User: Which part of the target does this binder cover? The target is 50S ribosomal protein L17 from Candidatus Tremblaya phenacola, possibly a single domain of it.
Target sequence: MKHSLSLKKLNRKTSHRLSLFKNLTHSLITRERIYICFVKAKSLRKVIEPIITHSKKKTVANIRTVMEQLNNESCVRKVFNILGPRYLQTKGGYIHIIKSHIRKGDKAVVSMVELI
Starting binder sequence: QRKKIYKKAKKIIRYAEKYNDDVDTMIIIIKYLKILKKKVKNKKIKKIIKKVMKEDWDLKEALKPLKKIIKLIL

Modelled complex:
């Protein structure tokens, strides 16, 4: 029983991560530079990197997958028309995460997340 | 109604024949196939849709299964 739950938890974790980061992913795709806390930046990398990798080849399967992940046609268009071709020769590592400053209020490490 | 489904499918094929590697056309195709899969009872059509959605088809390659679906609707 626990083994079966672990398999479902793994699949659910991926889906939950995409849902939680949907707005941040849209912002990164649109603005190409955003400032978020370092912990969220690391998680956002895990979401955006596969999306850019899928966008390198314009196939029905790849477009369907990215459509389901982004649920935003404008972002899907940019990813396949601009980002995919931009990083075609790059074998991963499409973003920089740079610690920028410590927020005075809560002392969170704010990071710049930027498409390379 | 079959006539409405047929007309929309032909419009999509016309777009696909005009535009190479067009993301907008492929988005339209994917949205249409999702709707068609829900409305159609024909198992052959459902099987073709599942194959198109899973495999690495570019726009030109997807025309063949789309044309086959149209023939099966008629």
């Amino acid at each position: 029983m626990k083994h079966s739950l672990s398999l479902k938890k793994l699949n659910r974790k991926t889906s939950h991560r995409l849902s939680l980061f949907k707005n941040l992913t849209h912002s990164l795709i649109t603005r190409e530079r955003i400032y978020i806390c370092f912990v969220k930046a690391k998680s956002l990398r895990k979401v955006i990197e596969p999306i850019i990798t899928h966008s390198k080849k314009k196939t029905v399967a790849n477009i369907r997958t990215v459509m389901e992940q982004l649920n935003n046609e404008s972002c899907v268009r940019k990813v396949f028309n601009i980002l995919g071709p931009r990083y075609l020769q790059t074998k991963g590592g499409y973003i920089h995460i740079i610690k920028s400053h410590i927020r005075k209020g809560d002392k969170a490490v704010v990071s710049m997340v930027e498409l390379i | 109604q079959r006539k409405k489904i047929y007309k929309k499918a032909k419009k999509i094929i016309r777009y696909a024949e005009k535009y190479n590697d067009d993301v907008d056309t492929m988005i339209i195709i994917i949205k249409y196939l999702k709707i068609l899969k829900k409305k159609v009872k024909n198992k052959k059509i459902k099987k073709i849709i599942k194959k198109v959605m899973k495999e690495d088809w570019d726009l030109k390659e997807a025309l063949k299964p789309l044309k086959k679906i149209i023939k099966l609707i008629l």

Model: It covers a mostly helical face of the target, running from Lys58 to Asn81. The middle is greasy, with Val60, Ile63, Met67, Val76 and Phe80, and charged residues rim it: Lys58, Arg64, Glu73 and Arg77. The binder, a 74-residue minibinder, lays its second helix across this face. There, Val23 meets Lys58 and Phe80, Met26 and Ile30 cover Val60 and Ile63, Ile27 reaches Met67 and Val76, Asp24 pairs with Arg77, and Lys31 pairs with Glu73. Helix 3 and the loop after it touch Val60 and Arg64. All structures and outcomes here come from a prediction model, not from measurement, and real binding may differ.

User: The first candidate carries p.Val23Thr and p.Ile27Val on helix 2, p.Val52Phe on helix 3 and p.Glu55Pro in the loop. How does it fare?

Model: It ranks worse, so the parent sequence stays. Thr23 gains hydrogen bonds to the target's Lys58 and Asn81 but keeps only Phe80 as a packing partner. Val27 still touches Met67 and Glu73 but loses Val76, probably because it is shorter than isoleucine. Phe52 rests on Val60 as valine did, and position 55 stays marginal near Ala61. The four substitutions can't be separated.

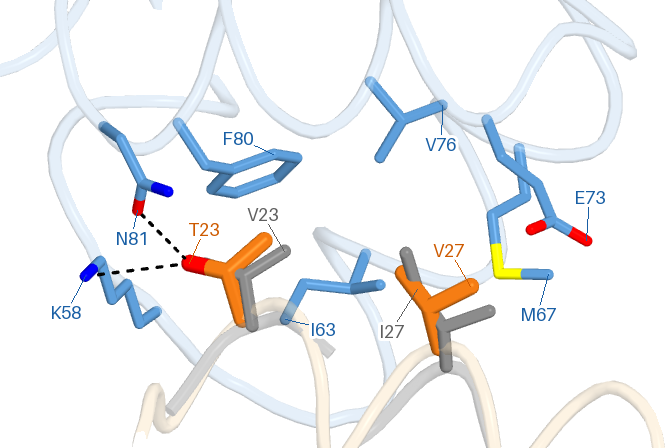
Binder substitutions p.Val23Thr and p.Ile27Val, old side chains gray and new ones orange, near target residues Lys58, Met67, Val76 and Phe80 in blue. These views use one predicted model apiece and draw its polar contacts as dashes; a bond that most other predictions lack is treated as absent in the text.

User: What about p.Ile27Val, p.Lys31Ala, p.Tyr32Met and p.Trp57Leu together?

Model: Predicted binding is reduced, and the parent is kept. Lys31 had packed against the target's Met67 and formed a salt bridge with Glu73; Ala31 only grazes Met67. Losing a positive charge opposite Glu73 is a likely cost. Val27 again gives up Val76. Tyr32 has no lasting target contact before or after, while Leu57 keeps the backbone pairing with Val60 but not tryptophan's packing.

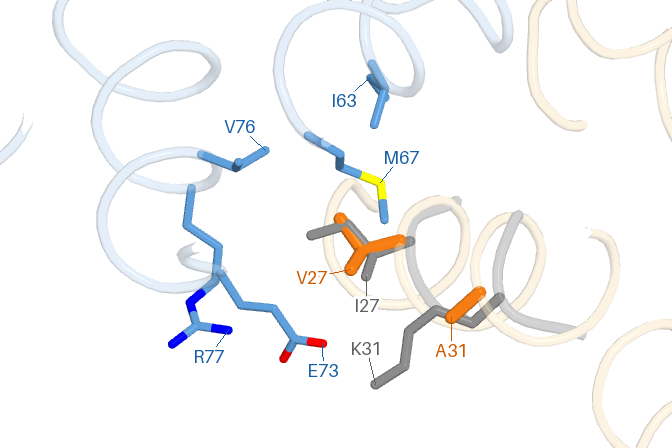
Binder substitutions p.Ile27Val and p.Lys31Ala beside target residues Met67, Glu73 and Val76.

User: The next candidate has p.Val23Tyr, p.Asp24Glu and p.Lys34Arg on helix 2, plus p.Met53Ala on helix 3. Does the interface tolerate them?

Model: This one ranks far worse, and the parent sequence remains. The model no longer settles on a binding pose, so there are no new contacts to read. In the parent, Val23 sits on the target's Lys58 and Phe80, Asp24 pairs with Arg77, and Met53 lies over Arg64. Tyrosine may simply be too large for valine's place, though any of the four could contribute.

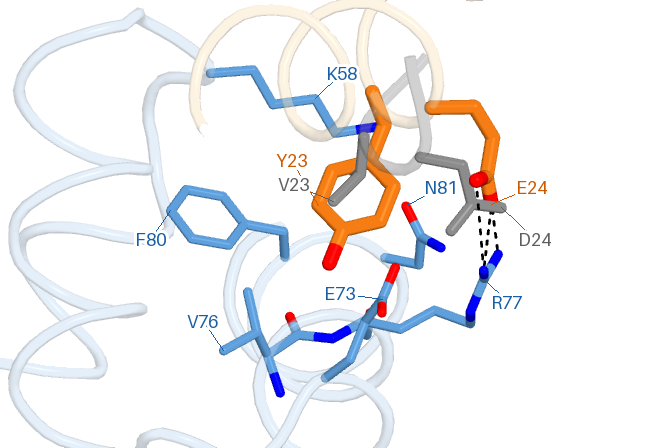
Binder substitutions p.Val23Tyr and p.Asp24Glu near target residues Lys58, Arg77, Phe80 and Asn81.

User: Now p.Asp21Tyr, just before helix 2, with p.Asp24Glu and p.Met53Phe. What does the model say?

Model: It is a poorer predicted binder, so nothing is carried forward. Glu24 keeps its negative charge and still packs on the target's Arg77, but the salt bridge gives way to a hydrogen bond with Asn81. The extra length of glutamate may misplace the charge. Phe53 stays on Arg64 without the backbone hydrogen bond that Met53 had, and Tyr21 loses a faint contact with Lys58.

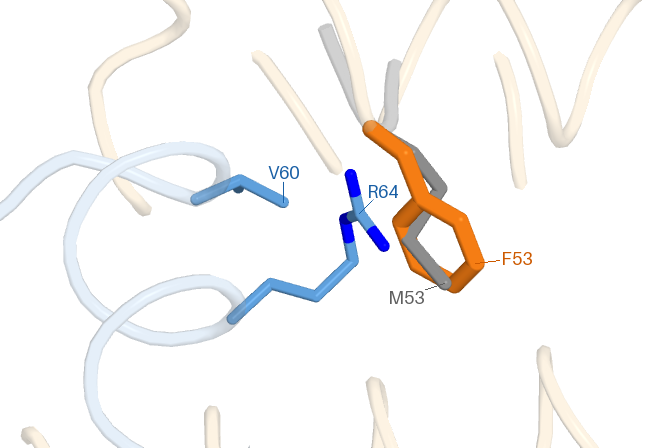
Binder substitution p.Met53Phe near target residues Val60 and Arg64.

User: How about p.Lys31Gly and p.Lys34Arg on helix 2, with p.Asp58Glu in the loop?

Model: The candidate ranks worse than the parent, which stays in place. Gly31 has no side chain with which to hold the target's Glu73, and it only brushes Met67; the missing charge is again a plausible reason. Arg34 reaches slightly more than lysine did, skimming Arg64, Met67 and Glu68, but these are weak contacts. Glu58 loses Asp58's light touch on Lys58 of the target.

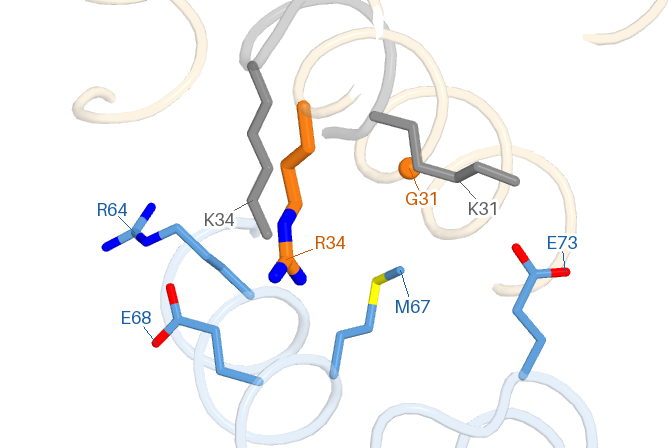
Binder substitutions p.Lys31Gly and p.Lys34Arg near target residues Arg64, Met67, Glu68 and Glu73.

User: And p.Asp21Asn, p.Met26Leu, p.Ile27Val and p.Lys31Ser?

Model: This set is predicted to weaken binding, and the parent is unchanged. Met26 had covered Lys58, Thr59, Val60 and Ile63 of the target; here Leu26 packs only on Ile63. Val27 loses Val76 once more, and Ser31 barely meets Met67 and Glu73. An uncharged serine can't replace lysine's salt bridge, which may be part of the loss. Whether leucine at 26 is itself harmful can't be told from this mixture.

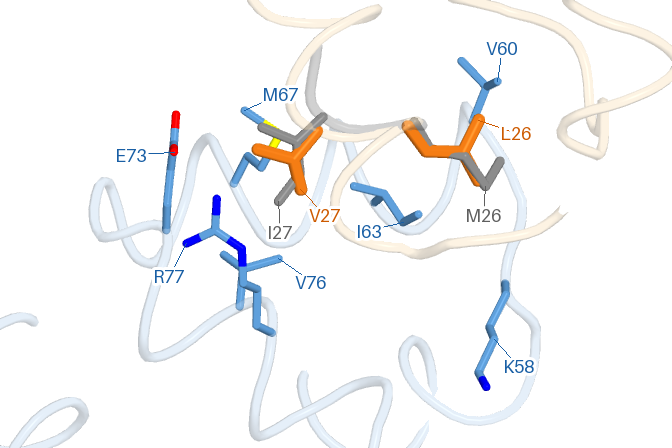
Binder substitutions p.Met26Leu and p.Ile27Val near target residues Lys58, Val60, Ile63, Met67 and Val76.

User: The following candidate combines p.Val23Tyr, p.Met26Ile and p.Ile30Gln on helix 2 with p.Lys54Tyr on helix 3. Where does it land?

Model: Far below the parent, which is retained. No dependable pose emerges, so the new side chains can't be assigned contacts. Ile30 had packed on Val60, Ile63, Arg64 and Met67, at the heart of the target's greasy strip. Polar glutamine is a poor match for that setting and is one likely contributor. Tyr23 and Ile26 also alter contact positions, whereas Lys54 had only a slight touch on Ala61.

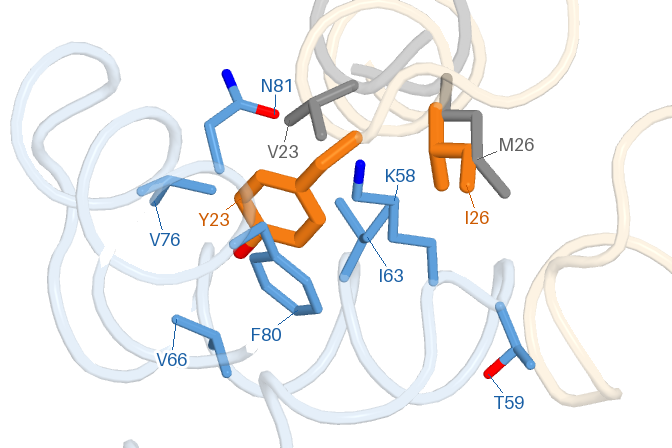
Binder substitutions p.Val23Tyr and p.Met26Ile, laid onto the earlier design's pose, near target residues Lys58, Ile63, Val76 and Phe80.

User: Next come p.Lys31Arg, p.Met53Gln and p.Trp57Phe. Is there any shift?

Model: Hardly any: it ranks about the same, and the parent sequence is kept. Arg31 preserves the salt bridge with the target's Glu73, consistent with positive charge being what matters there. Gln53 still packs on Arg64 but lacks the backbone hydrogen bond, so losing that bond need not be costly. Phe57 keeps the backbone pairing with Val60 while giving up tryptophan's packing.

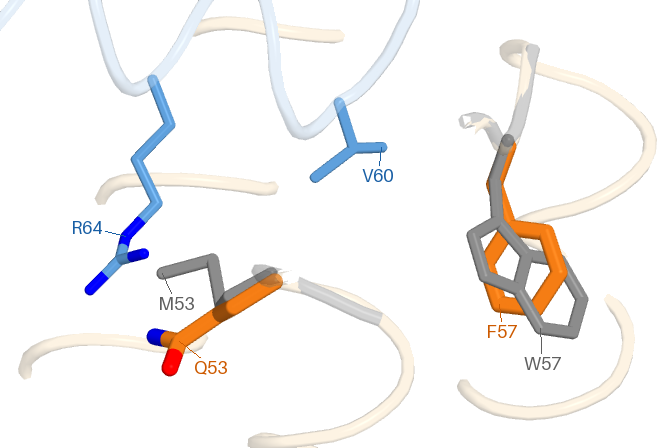
Binder substitutions p.Met53Gln and p.Trp57Phe near target residues Val60 and Arg64.

User: What of p.Ile5Leu on helix 1, p.Ile30Val and p.Lys34Met on helix 2, and p.Val52Thr on helix 3?

Model: Predicted binding is essentially unchanged, so the parent stays. Val30 still packs on the target's Ile63, Arg64 and Met67, losing only Val60; being greasy, it probably suits the site nearly as well as isoleucine. Met34 makes the same faint contact with Glu68 as lysine. Thr52 loosens its hold on Val60, and residue 5 has no steady target contact in either form.

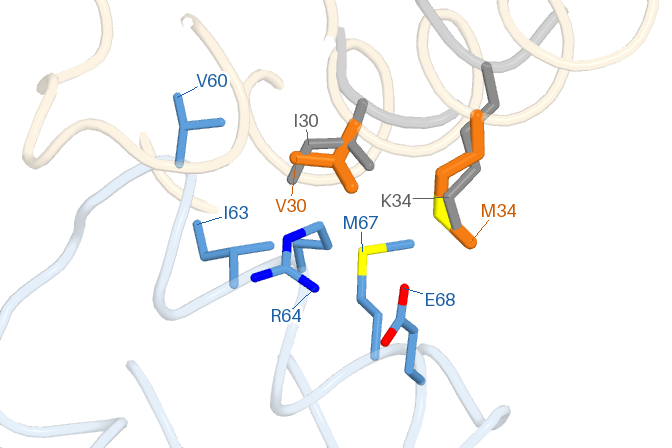
Binder substitutions p.Ile30Val and p.Lys34Met near target residues Val60, Ile63, Arg64, Met67 and Glu68.

User: And p.Met26Leu, p.Ile30Val and p.Lys34Met, all on helix 2?

Model: This candidate ranks better and becomes the new parent sequence. Leu26 packs on the target's Lys58, Val60 and Ile63, dropping only Thr59. Val30 covers the same four residues as isoleucine, Met34 still just grazes Glu68, and Ile27 now also reaches Ile63. Asp56 swaps packing on Thr59 for a salt bridge with Lys57. A compact, greasy pair at 26 and 30 seems to fit this strip, although the gain belongs to the set.

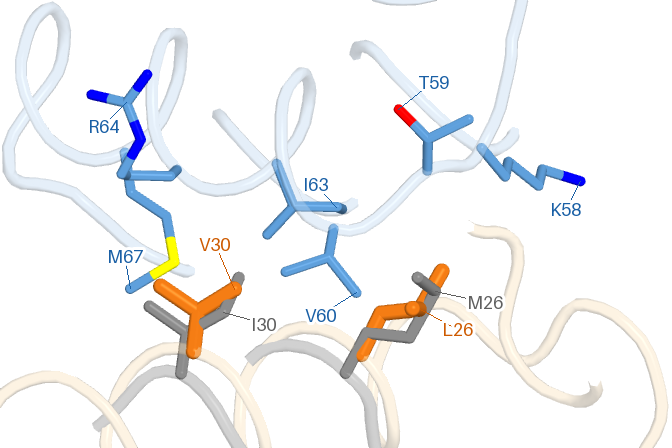
Binder substitutions p.Met26Leu and p.Ile30Val near target residues Lys58, Thr59, Val60, Ile63 and Met67.

User: On that new parent, what happens with p.Leu26Glu, p.Ile27Val and p.Glu55Met?

Model: It ranks far worse, and the new parent holds. The model can't place the binder reliably. Leu26 had been lying on Lys58, Val60 and Ile63 of the target, and Ile27 on Ile63, Met67, Glu73 and Val76. A charged glutamate facing Val60 and Ile63 is a probable problem, even with Lys58 nearby. Position 55 had only a weak contact with Ala61.

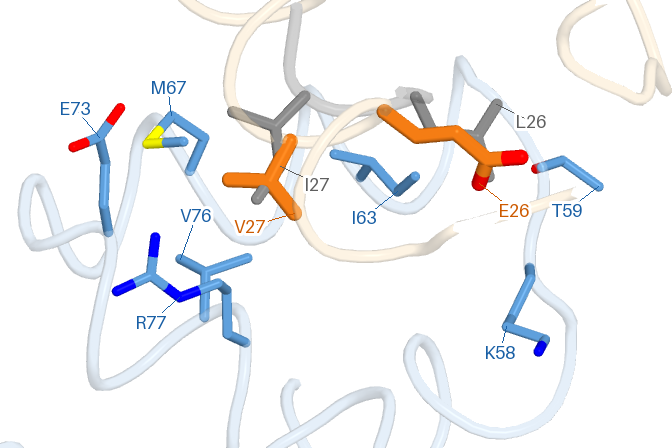
Binder substitutions p.Leu26Glu and p.Ile27Val near target residues Lys58, Ile63, Met67 and Val76.

User: Then p.Val30Trp and p.Lys31Asn on helix 2, with p.Asp56Ala in the loop?

Model: Predicted binding is greatly reduced, so the parent is left as it was. Again there is no trustworthy pose. Val30 had packed on Val60, Ile63, Arg64 and Met67; tryptophan is greasy too, but may be too bulky for the space. Asn31 also lacks the charge that pairs with the target's Glu73, and Ala56 can't form Asp56's salt bridge with Lys57. Their shares can't be divided.

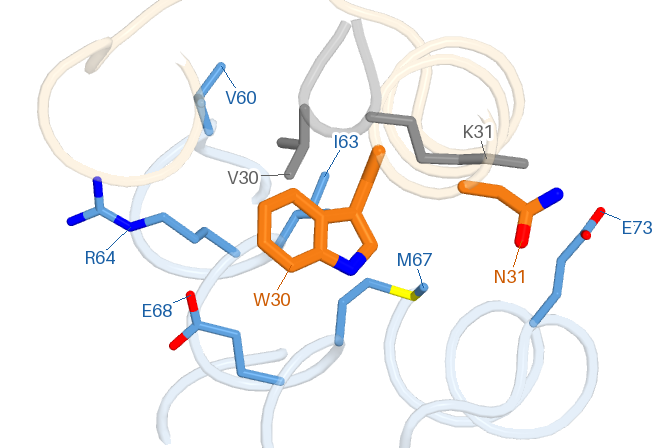
Binder substitutions p.Val30Trp and p.Lys31Asn near target residues Val60, Ile63, Met67 and Glu73.

User: How do p.Leu26Ile, p.Ile27Val, p.Val52Asp and p.Asp56Ala do?

Model: They make a much poorer predicted binder, and the parent sequence stands. The predicted complex is too uncertain to yield contacts. Val52 had packed on the target's Val60, where a charged aspartate is a likely mismatch. Ile26 is as greasy as leucine but differently shaped, Val27 is shorter than isoleucine, and Ala56 removes a charge that had faced Lys57. No single culprit is isolated.

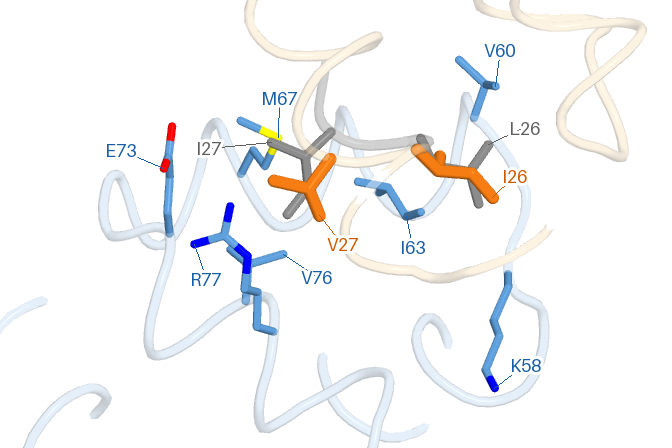
Binder substitutions p.Leu26Ile and p.Ile27Val near target residues Lys58, Val60, Ile63, Met67 and Val76.

User: Next are p.Ile27Trp, p.Val30Ala, p.Glu55Asp and p.Asp56Asn. Does the larger residue offset the smaller one?

Model: Apparently not: the candidate ranks far worse, and the parent is kept. Trp27 still packs on Met67, Glu73 and Val76 of the target but loses Ile63. Ala30 barely reaches Val60 and Ile63, likely because it is too small. Lys31, though unaltered, loses its salt bridge with Glu73. Asn56 gains a hydrogen bond and packing at Thr59, which don't make up the difference.

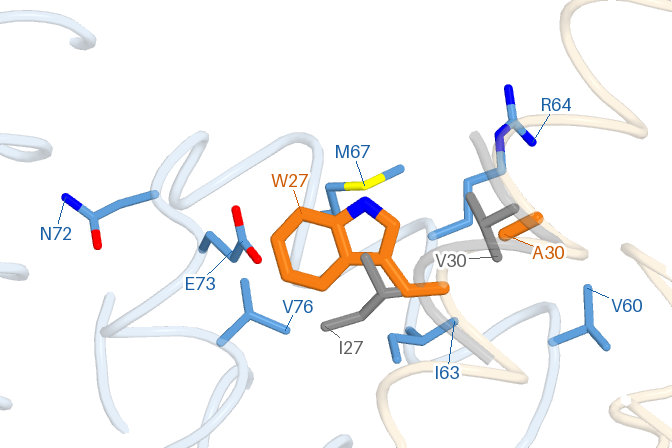
Binder substitutions p.Ile27Trp and p.Val30Ala near target residues Val60, Ile63, Met67, Glu73 and Val76.

User: What about p.Lys31Glu, p.Val52Gly and p.Asp58Ile?

Model: It is predicted to weaken binding by a wide margin, so the parent remains. Glu31 still packs on the target's Met67 but puts a negative charge close to Glu73, and repulsion is the likeliest penalty. Gly52 barely touches Val60, and Leu26 loses that residue as well. Glu55 gains a backbone pairing with Ala61, evidently not enough to compensate, while position 58 keeps only light contacts.

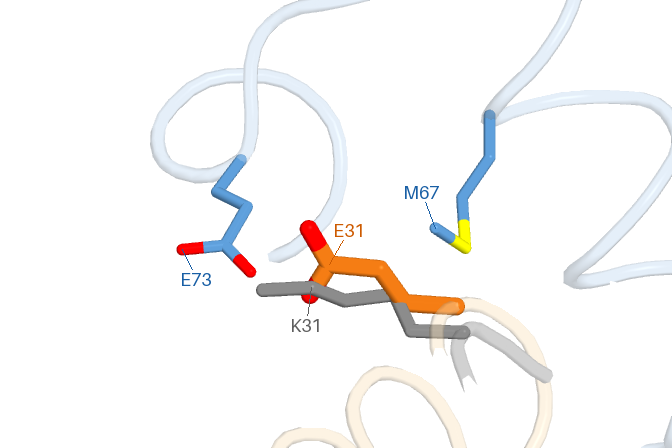
Binder substitution p.Lys31Glu near target residues Met67 and Glu73.

User: And p.Val23Asp, p.Ile27Leu, p.Lys31Asn and p.Glu55Ile?

Model: The outcome is far worse than the parent, which is carried on unchanged. The binding pose is lost to confident prediction. Val23 had packed on Lys58, Phe80 and Asn81 of the target; a charged aspartate is ill suited to Phe80, and Asn31 again lacks lysine's charge opposite Glu73. Leu27 is about isoleucine's size, so its own effect is unclear in this company.

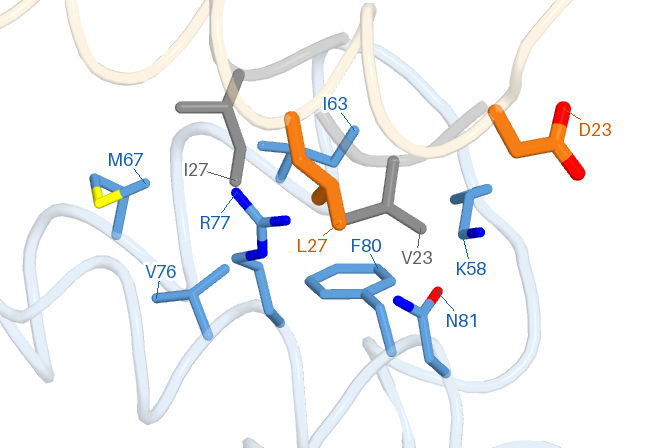
Binder substitutions p.Val23Asp and p.Ile27Leu near target residues Lys58, Met67, Val76, Phe80 and Asn81.

User: The next candidate has p.Gln1Gly at the start of the chain, p.Met53Leu on helix 3, and p.Asp56Gly and p.Trp57Leu in the loop. What is its standing?

Model: It ranks better and replaces the parent sequence. Leu53 keeps both the backbone hydrogen bond to the target's Arg64 and the packing on it. Leu57 retains the backbone pairing with Val60, and Glu55 gains one with Ala61. Yet Gly56 gives up the salt bridge with Lys57, and Leu26 and Val52 lose packing on Val60. Residue 1 has no steady target contact. The contacts don't clearly explain the improvement.

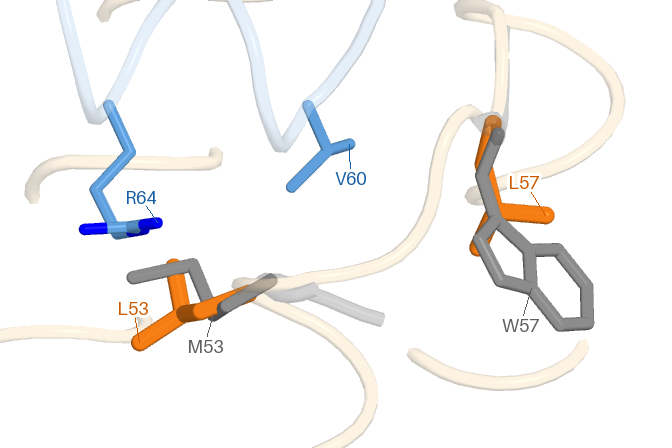
Binder substitutions p.Met53Leu and p.Trp57Leu near target residues Val60 and Arg64.

User: From this parent, how do p.Asp21Thr, p.Val30Phe, p.Gly56Arg and p.Asp58Lys fare?

Model: They rank far worse, and the parent is not replaced. The model gives no pose firm enough to interpret. Val30 had packed on Val60, Ile63, Arg64 and Met67, and phenylalanine may be too large there. Arg56 and Lys58 also add positive charge near the target's own Lys57 and Lys58, which could hurt too. The candidate doesn't separate these effects.

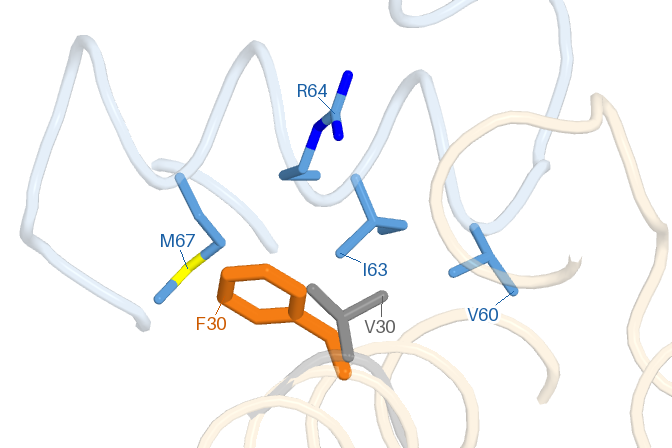
Binder substitution p.Val30Phe near target residues Val60, Ile63, Arg64 and Met67.

User: Which sequence is the overall best, and how does it differ from the start?

Model: It is the parent that this last candidate failed to displace. It carries p.Gln1Gly, p.Met26Leu, p.Ile30Val, p.Lys34Met, p.Met53Leu, p.Asp56Gly and p.Trp57Leu, and it ranks far better than the starting design, with a confidently predicted interface.
Final binder sequence: GRKKIYKKAKKIIRYAEKYNDDVDTLIIIVKYLMILKKKVKNKKIKKIIKKVLKEGLDLKEALKPLKKIIKLIL

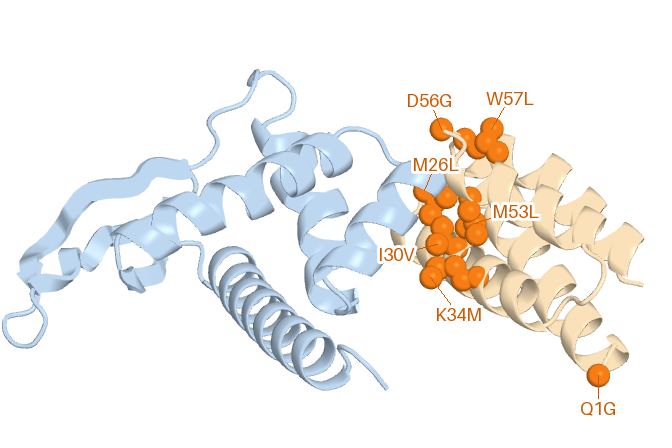
The whole final complex, target pale blue and binder pale orange, with side chains that differ from the start shown as orange spheres.

User: So what does this target want from a binder?

Model: The predictions favor a helix with a greasy stripe and well-placed charges. Val23, Leu26, Ile27 and Val30 carry the stripe over Lys58, Val60, Ile63, Met67, Val76 and Phe80. At 30, valine serves well, while every set with alanine, glutamine, phenylalanine or tryptophan falls far behind. At 27, isoleucine is the safest choice, since no set that alters it ranks better. Leucine at 26 appears in both a losing and a winning set, so its neighbors matter; isoleucine or glutamate there appears only in sets that do far worse.

Position 31 wants a positive charge facing the target's Glu73. Arginine holds rank, while sets with neutral or negative replacements all lose. Asp24, opposite Arg77, is best left alone, as both sets with glutamate there rank worse.

Helix 3 and its loop are more forgiving, but not freely so. Leucine at 53 and 57 is compatible with the best design, and small glycine is accepted at 56, where the sets with alanine, asparagine or arginine fail badly. At 52, a greasy residue against Val60 looks sensible: threonine is tolerated, but the sets with aspartate or glycine rank far worse. Because substitutions always came in groups, these are leanings rather than proven rules. The main things to avoid are charge or excess bulk within the greasy stripe, and a negative charge facing Glu73.